The target is a helix-turn-helix transcriptional regulator from Streptomyces. The binding site spans helical residues around Arg65 and Gln69 and a helix-loop-helix stretch from Ser105 to Thr121.

Target sequence: MPPVRTSNNRTLRDIAGEAREVIERGVEDPDISPVLIARTLGISVRTLHRSFSTTGESVMALVRRRRLQKAHEDLVQSGDIAKVSEIAARWLFSDASHFIRNFKSIYGATPAAYLRSLKNTRDS

The binder is a nanobody, numbered sequentially along its chain, and every substitution is made in it.

Starting sequence: QVQLQESGGGLVQAGDSLRLSCAASGRALSKYSIGWFRQAPGKEREFVAGIDLLVGITHYADFVKGRFTISRDNVKNTVYLQMNSLKPEDTAVYYCAAVRIGYDWLKESNYDYWGQGTQVTVSS

Here is the predicted structure of the unmutated complex.
């Protein structure tokens, strides 16, 4: 009845996948960290970092990217420029300039410009 | 669940223009960006240009330098790559591919769906 799988049989790819699930569940947790993630998975921090070596993105870079994606989802859902600061804060971006720069890097425009483009697309 | 089909490739002379088409079909296309990649003989595949299907924001590789323009037709679910001032070094197989919006569109490994490719040959 118990699962056959043990920590000794987990590949680095398996560990990275499990870490992504932990990150998804804890994306709103301000205390999320490599130590917390590794503890949850029953592995060392070194093993966690090693599992991400092939992804091209560190563990905490992934956390930040997932938070940015959640903020994007909320912005698209609301369509309201007035909610940009509220949504950024919900996803733990305390520095508006940093949020705007990171958003522009991934989505190609500032949040305000992005919402205007979205509105133009929906109105056409 | 996304299918992509390129067309419009061929043999042209240096200085000519050519327009590639990427016909997209499937579910939830507005959740994706379409990117064009190219692969010359003996070289690694490289990003050329991309367009967000939700809001229409575009991205270009530095080597494009305004010679190529990406656009979309929302009614036909087709993405176009207009290639002007073609050079022999633009000779390659061109692929269109789809990546979820919010993922790094420069990373080839993030693209979930790929077309079959269309050959572009530019003679001197």
């Amino acid at each position: 009845m118990p699962p056959v799988r043990t920590s000794n049989n987990r590949t680095l790819r398996d560990i990275a996948g499990e870490a992504r699930e932990v990150i998804e569940r804890g994306v709103e947790d301000p205390d999320i960290s490599p130590v917390l993630i590794a503890r949850t998975l029953g592995i060392s921090v070194r093993t966690l970092h090693r599992s991400f070596s092939t992804t091209g993105e560190s563990v905490m870079a992934l956390v930040r990217r997932r938070r940015l994606q959640k903020a994007h989802e909320d912005l698209v859902q609301s369509g309201d420029i007035a909610k940009v600061s509220e949504i950024a804060a919900r996803w733990l971006f305390s520095d508006a300039s940093h949020f705007i720069r990171n958003f522009k890097s991934i989505y190609g425009a500032t949040p305000a410009a992005y919402l205007r483009s979205l509105k133009n697309t929906r109105d056409s | 669940q996304v299918q992509l089909q390129e067309s419009g490739g061929g043999l042209v002379q240096a200085g000519d223009s050519l327009r590639l088409s990427c016909a997209a079909s499937g579910r939830a296309l507005s959740k994706y960006s379409i990117g064009w990649f190219r692969q010359a003989p003996g070289k690694e595949r490289e990003f050329v240009a991309g367009i967000d299907l939700l809001v229409g924001i575009t991205h270009y590789a530095d080597f494009v330098k305004g010679r190529f323009t990406i656009s979309r037709d929302n009614v036909k679910n087709t993405v176009y790559l207009q290639m002007n001032s073609l050079k022999p070094e633009d000779t390659a197989v061109y692929y269109c591919a789809a990546v979820r919006i919010g993922y790094d569109w420069l990373k080839e490994s993030n693209y979930d769906y790929w077309g079959q490719g269309t050959q572009v040959t530019v003679s001197s």

All structures and binding outcomes here are computed predictions, not measurements. Each design is built on and compared with the running best, initially the starting nanobody.

## Design 1

What do Ile101→Met and Lys107→Tyr do in CDR3? Together they are predicted to impair binding. Ile101 rests against target Tyr107, and Lys107 hydrogen-bonds to the backbone of target Gly56. The variant has no reliable pose, and neither substitution can be blamed individually.

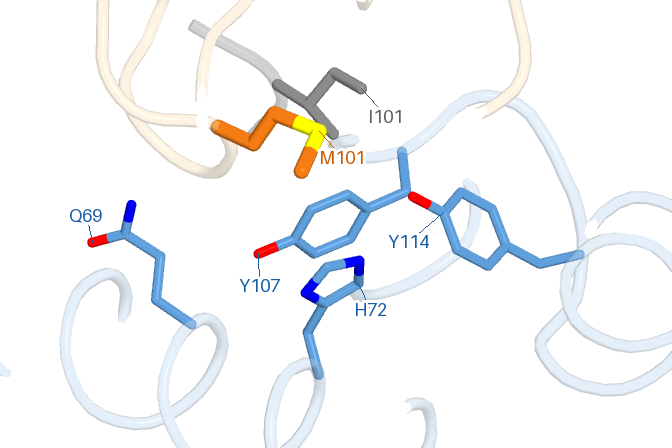
Ile101→Met near target Gln69, His72, Tyr107 and Tyr114, with the old side chain gray, the new one orange and target residues blue. In every panel, a dashed line is a polar contact in that particular model; a bond that most other predictions lack is treated as absent in the text.

## Design 2

How does Tyr103→Thr fare in CDR3? It is predicted to bind worse. Tyr103 lies against target Arg65, and aromatic rings pair well with arginine. The new pose is uncertain, but threonine may be too short to replace that contact.

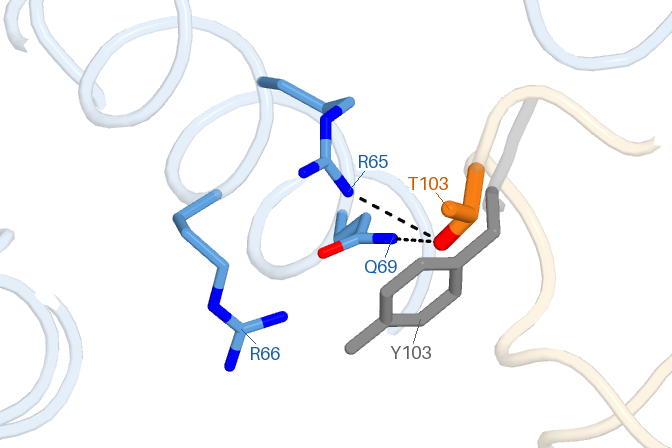
Tyr103→Thr near target Arg65, Arg66 and Gln69.

## Design 3

What follows from Ile57→Phe in CDR2? Predicted binding is far worse. Ile57 fits against target Gly108 and Tyr114. The variant cannot be placed confidently, perhaps because a rigid ring fits poorly so near the target's backbone.

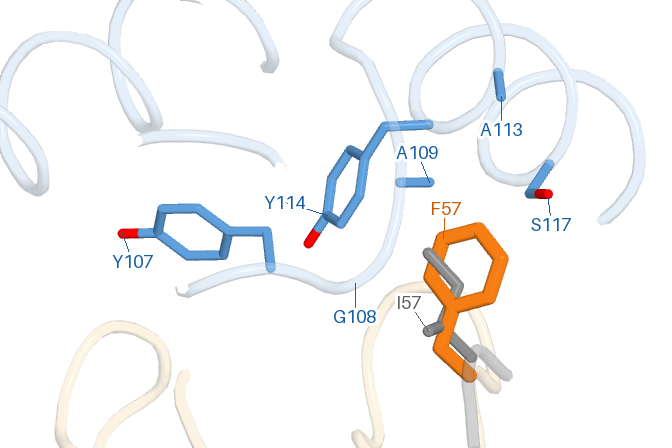
Ile57→Phe near target Gly108, Ala109, Tyr114 and Ser117.

## Design 4

What about Val55→Gly in CDR2? This is predicted to impair binding greatly. Val55 nestles against target Tyr114, Ser117 and Leu118. No dependable pose emerges, and removing the side chain probably leaves that patch uncovered and loosens the loop.

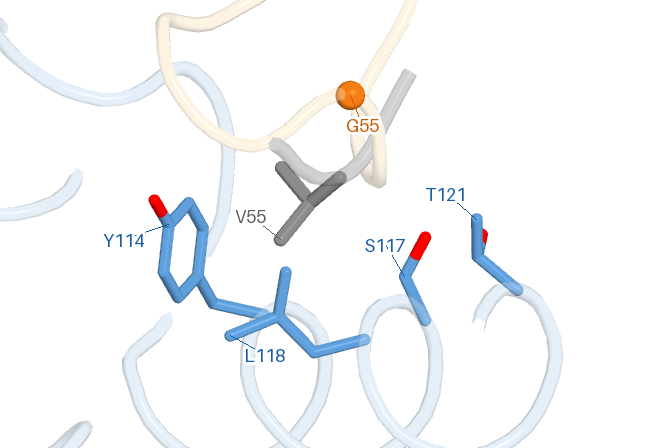
Val55→Gly near target Tyr114, Ser117, Leu118 and Thr121.

## Design 5

How do Tyr103→Gln, Trp105→Leu and Lys107→Arg combine in CDR3? The design is predicted to bind far worse. The original residues contact target Arg65, graze Ser105 and Ile106, and bond to Gly56, respectively. Losing two aromatic rings may matter, but the uncertain pose leaves the cause open.

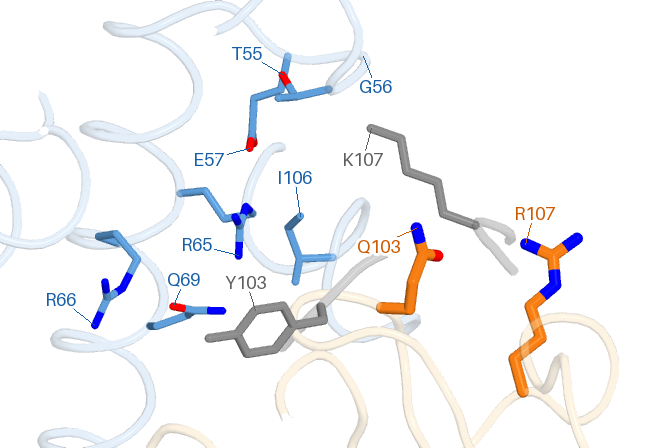
Tyr103→Gln and Lys107→Arg near target Gly56, Glu57, Arg65 and Gln69.

## Design 6

What happens with Ile57→Phe, Ile101→Leu and Gly102→Ser? Predicted binding falls sharply. The isoleucines cover target Tyr107, Gly108 and Tyr114, while Gly102's backbone hydrogen-bonds to target Gln69. There is no trustworthy new pose. Since Phe57 alone carries a large penalty, this says little about the other two.

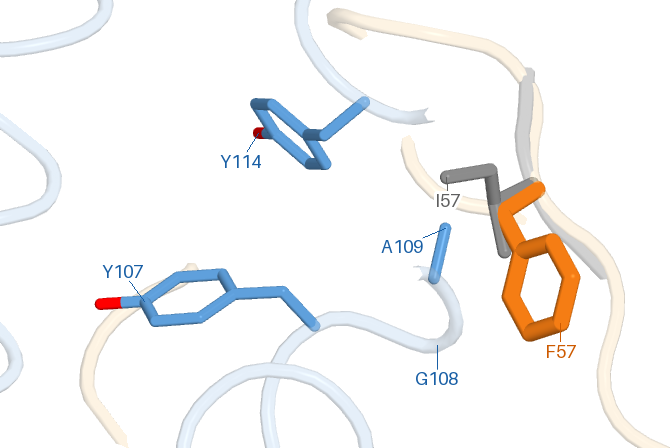
Ile57→Phe, laid onto the earlier design's pose, near target Tyr107, Gly108 and Tyr114.

## Design 7

What does Lys107→Ser do alone? It is predicted to improve binding, and becomes the running best. Lysine's hydrogen bond to target Gly56 disappears, and serine makes no lasting target contact. That bond seems dispensable, though the contacts do not explain the gain.

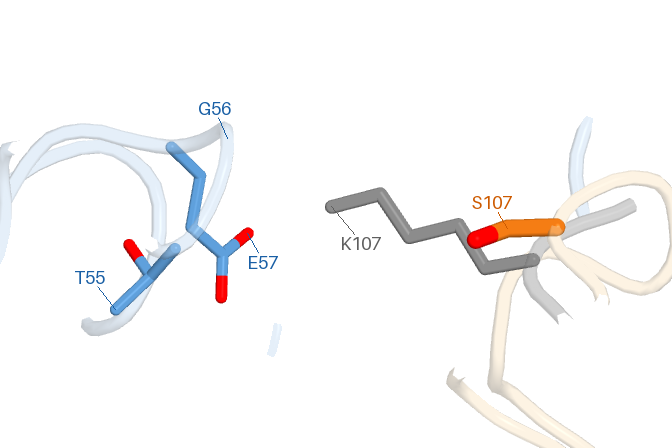
Lys107→Ser near target Thr55, Gly56 and Glu57.

## Design 8

How do Asp52→His in CDR2 and Gly102→Leu and Tyr103→His in CDR3 fare? They are predicted to impair binding severely. In the running best, Asp52 hydrogen-bonds to target Tyr114, Gly102 bonds to target Gln69, and Tyr103 touches target Arg65 and Gln69. The variant lacks a credible pose, and any of the three could be responsible.

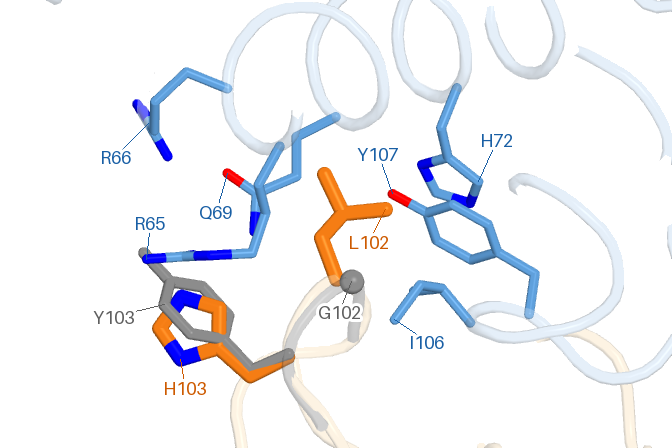
Gly102→Leu and Tyr103→His, laid onto the earlier design's pose, near target Arg65, Gln69 and His72.

## Design 9

What comes of Leu54→Val with Ile57→Thr in CDR2? The pair is predicted to bind much worse. Leu54 reaches target Val76 and Leu118, while Ile57 meets target Gly108 and Tyr114. The new pose is unreliable, but two smaller side chains plausibly bury less hydrophobic surface.

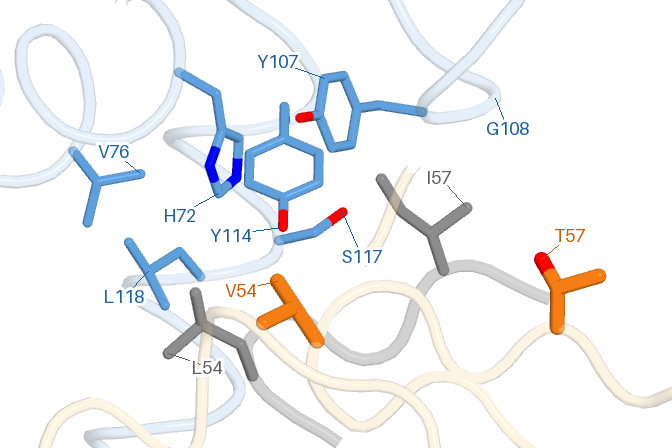
Leu54→Val and Ile57→Thr near target Val76, Gly108, Tyr114 and Leu118.

## Design 10

What is the effect of Asp52→Asn? The design is predicted to bind better and becomes the running best. Asparagine keeps the hydrogen bond to target Tyr114, and binder Ile57 gains contact with target Ser117. A neutral amide may be easier to bury here than a charged carboxylate.

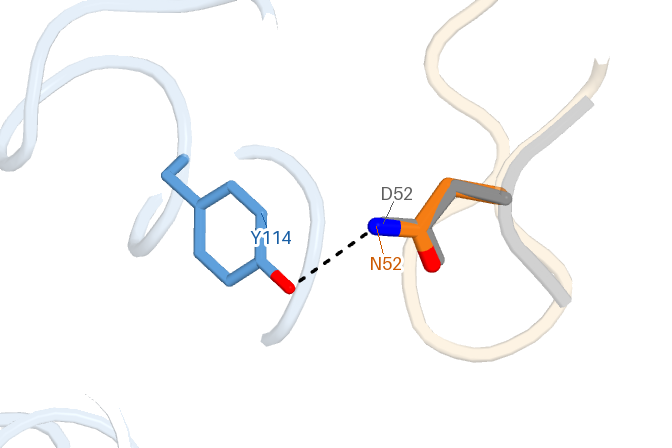
Asp52→Asn beside target Tyr114.

## Design 11

How does Ile57→Arg fare? It is predicted to bind far worse. Ile57 now sits against target Gly108, Tyr114 and Ser117. Arginine gives no convincing pose, and is probably too long and polar for this spot.

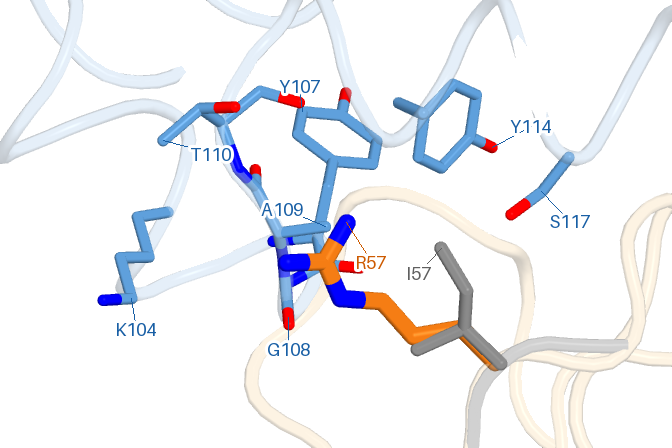
Ile57→Arg, laid onto the earlier design's pose, near target Lys104, Gly108, Tyr114 and Ser117.

## Design 12

What do Asp104→Gly, Trp105→Phe and Asp112→Ala do in CDR3? They are predicted to impair binding. Trp105's hydrogen bond to the backbone of target Ile106 is lost, and phenylalanine finds no steady contact. Position 104 only grazes target Ile106 either way, and position 112 makes no lasting contact. The three effects cannot be separated.

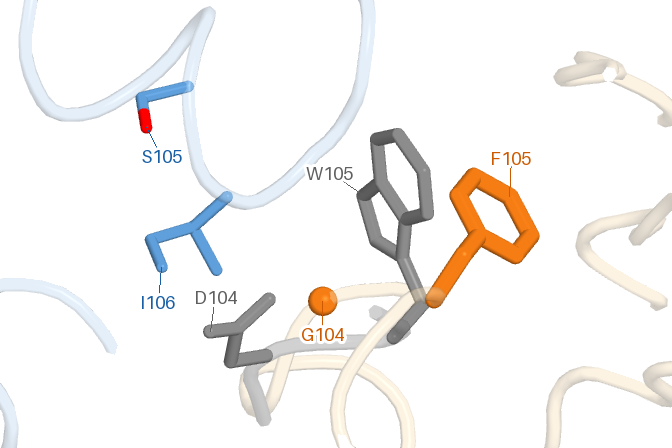
Trp105→Phe and Asp104→Gly near target Ser105 and Ile106.

## Design 13

What if Val55→Thr accompanies Trp105→Phe? This pair is predicted to improve binding, and both enter the running best. Threonine, shaped like valine, retains contact with target Tyr114, Ser117 and Leu118, plus a backbone hydrogen bond to target Thr121. Phe105 trades tryptophan's hydrogen bond for packing against target Ile106 and Gly108.

Binder Ile57 also gains target Ala109 and binder Asp104 settles against target Ile106, while binder Leu54 loses target Val76. Closer packing may explain the gain, but neither substitution earns sole credit.

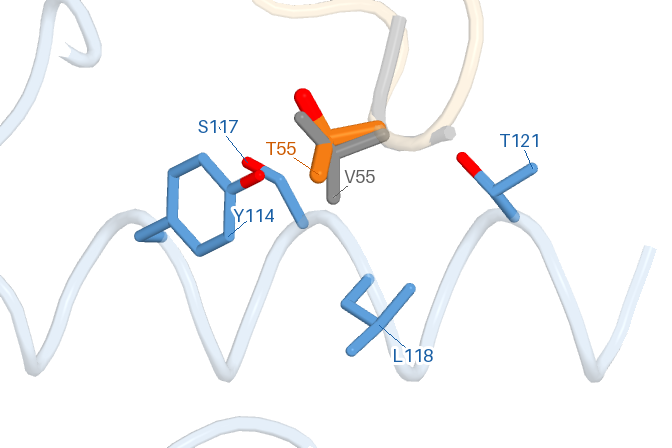
Val55→Thr near target Tyr114, Ser117, Leu118 and Thr121.

## Design 14

How do Leu54→Ile, Gly102→Asp and Phe105→Tyr combine? Predicted binding is much worse. The original residues meet target Leu118, Gln69, and Ile106 with Gly108, respectively. No reliable pose remains. A side chain at 102 might crowd the backbone bond to Gln69, though that substitution is not isolated.

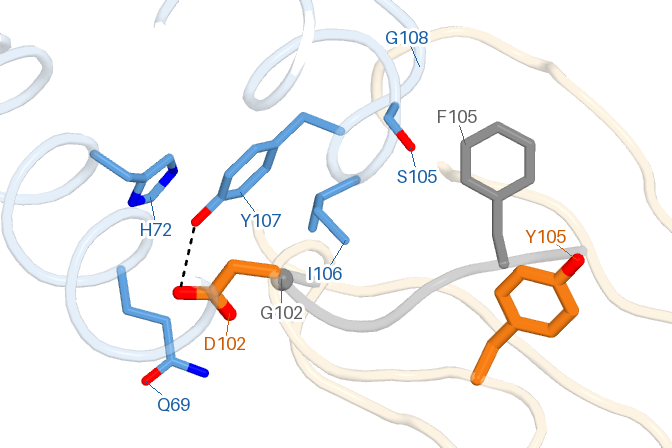
Gly102→Asp and Phe105→Tyr near target Gln69, His72, Ile106 and Gly108.

## Design 15

What about Ala28→Asn and Ser33→Tyr in CDR1, with Glu108→Ile in CDR3? The design is predicted to bind better, and all three join the running best. None of these positions steadily touches the target before or after, so contacts do not explain the result.

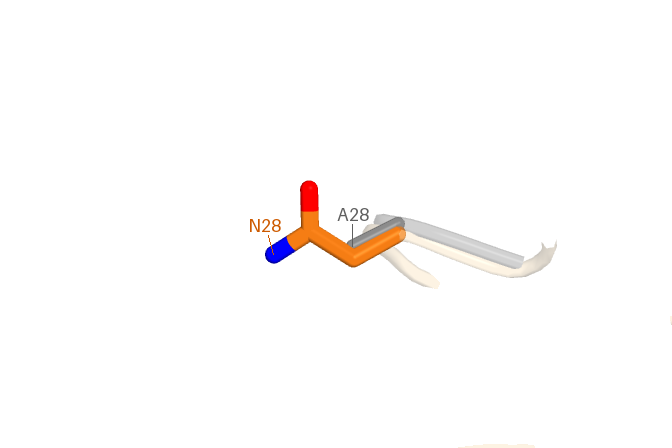
Ala28→Asn, with no target residue close enough to be drawn.

## Design 16

What follows from Gly102→Tyr with Tyr103→Leu? They are predicted to impair binding greatly. Gly102 bonds to target Gln69, and Tyr103 now both packs against and hydrogen-bonds to target Arg65. The variant's placement is uncertain, but added bulk at 102 and the missing ring and hydroxyl at 103 could each contribute.

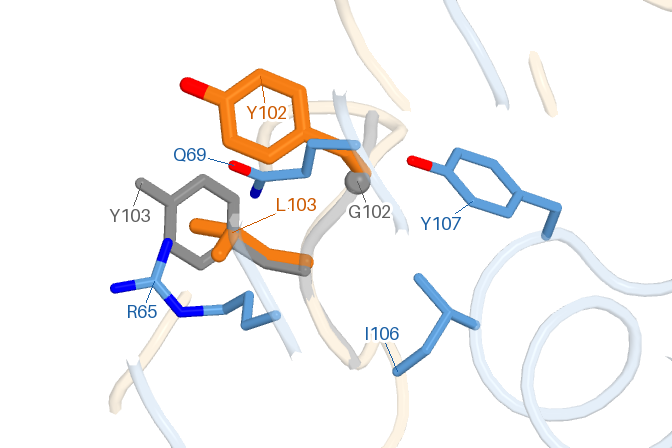
Gly102→Tyr and Tyr103→Leu, laid onto the earlier design's pose, near target Arg65 and Gln69.

## Design 17

How do Ile57→Met and Tyr103→Ile fare? The design is predicted to bind worse. Met57 keeps target Ala109 and Ser117 and adds Ala113, but loses Gly108 and Tyr114. Ile103 only brushes target Arg65, Gln69 and Ile106, without tyrosine's hydrogen bond. Binder His59 gains a bond to target Gly108's backbone, while binder Phe105 loses target Ile106. The losses apparently outweigh the gains.

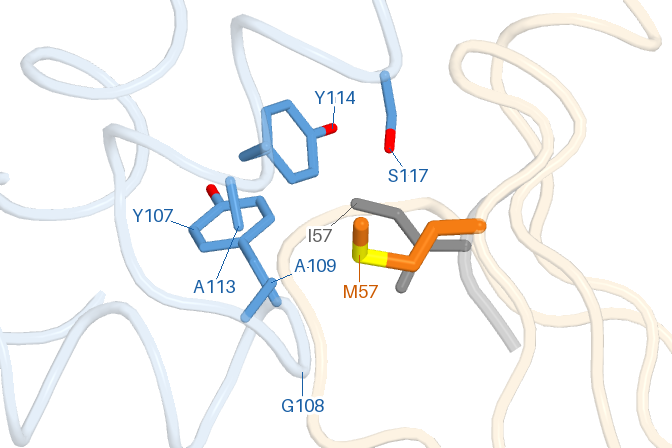
Ile57→Met near target Gly108, Ala109, Ala113, Tyr114 and Ser117.

## What this target wants

The overall best is design 15, which has a confidently modelled interface and is predicted to bind far better than the start. It carries Ala28→Asn, Ser33→Tyr, Asp52→Asn, Val55→Thr, Trp105→Phe, Lys107→Ser and Glu108→Ile.

Final sequence: QVQLQESGGGLVQAGDSLRLSCAASGRNLSKYYIGWFRQAPGKEREFVAGINLLTGITHYADFVKGRFTISRDNVKNTVYLQMNSLKPEDTAVYYCAAVRIGYDFLSISNYDYWGQGTQVTVSS

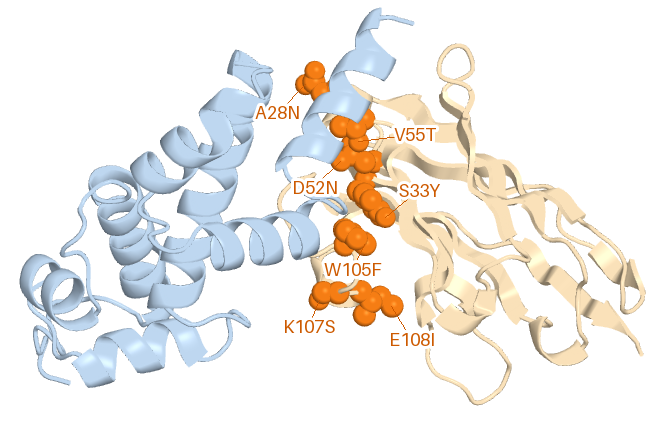
The final complex, with the target pale blue, the binder pale orange and side chains that differ from the start as orange spheres.

In the binder's CDR2, the predictions favor a neutral hydrogen-bonding Asn52 at target Tyr114, hydrophobic Leu54 on target Leu118, and a small branched residue at 55 against the target helix from Tyr114 to Thr121. Position 57 suits a compact hydrophobic isoleucine against target Gly108, Ala109, Tyr114 and Ser117.

In CDR3, they favor Ile101 on target Tyr107, Gly102 with its backbone bonded to target Gln69, and aromatic Tyr103 on target Arg65. Phe105 can cover target Ile106 and Gly108, depending on its context. The evidence for positions 54, 101, 102 and 105 comes only from combined substitutions.

The predictions argue against glycine at binder position 55, phenylalanine or arginine at 57, and replacing Tyr103. They also discourage keeping Lys107 merely for its hydrogen bond, since serine does better without it.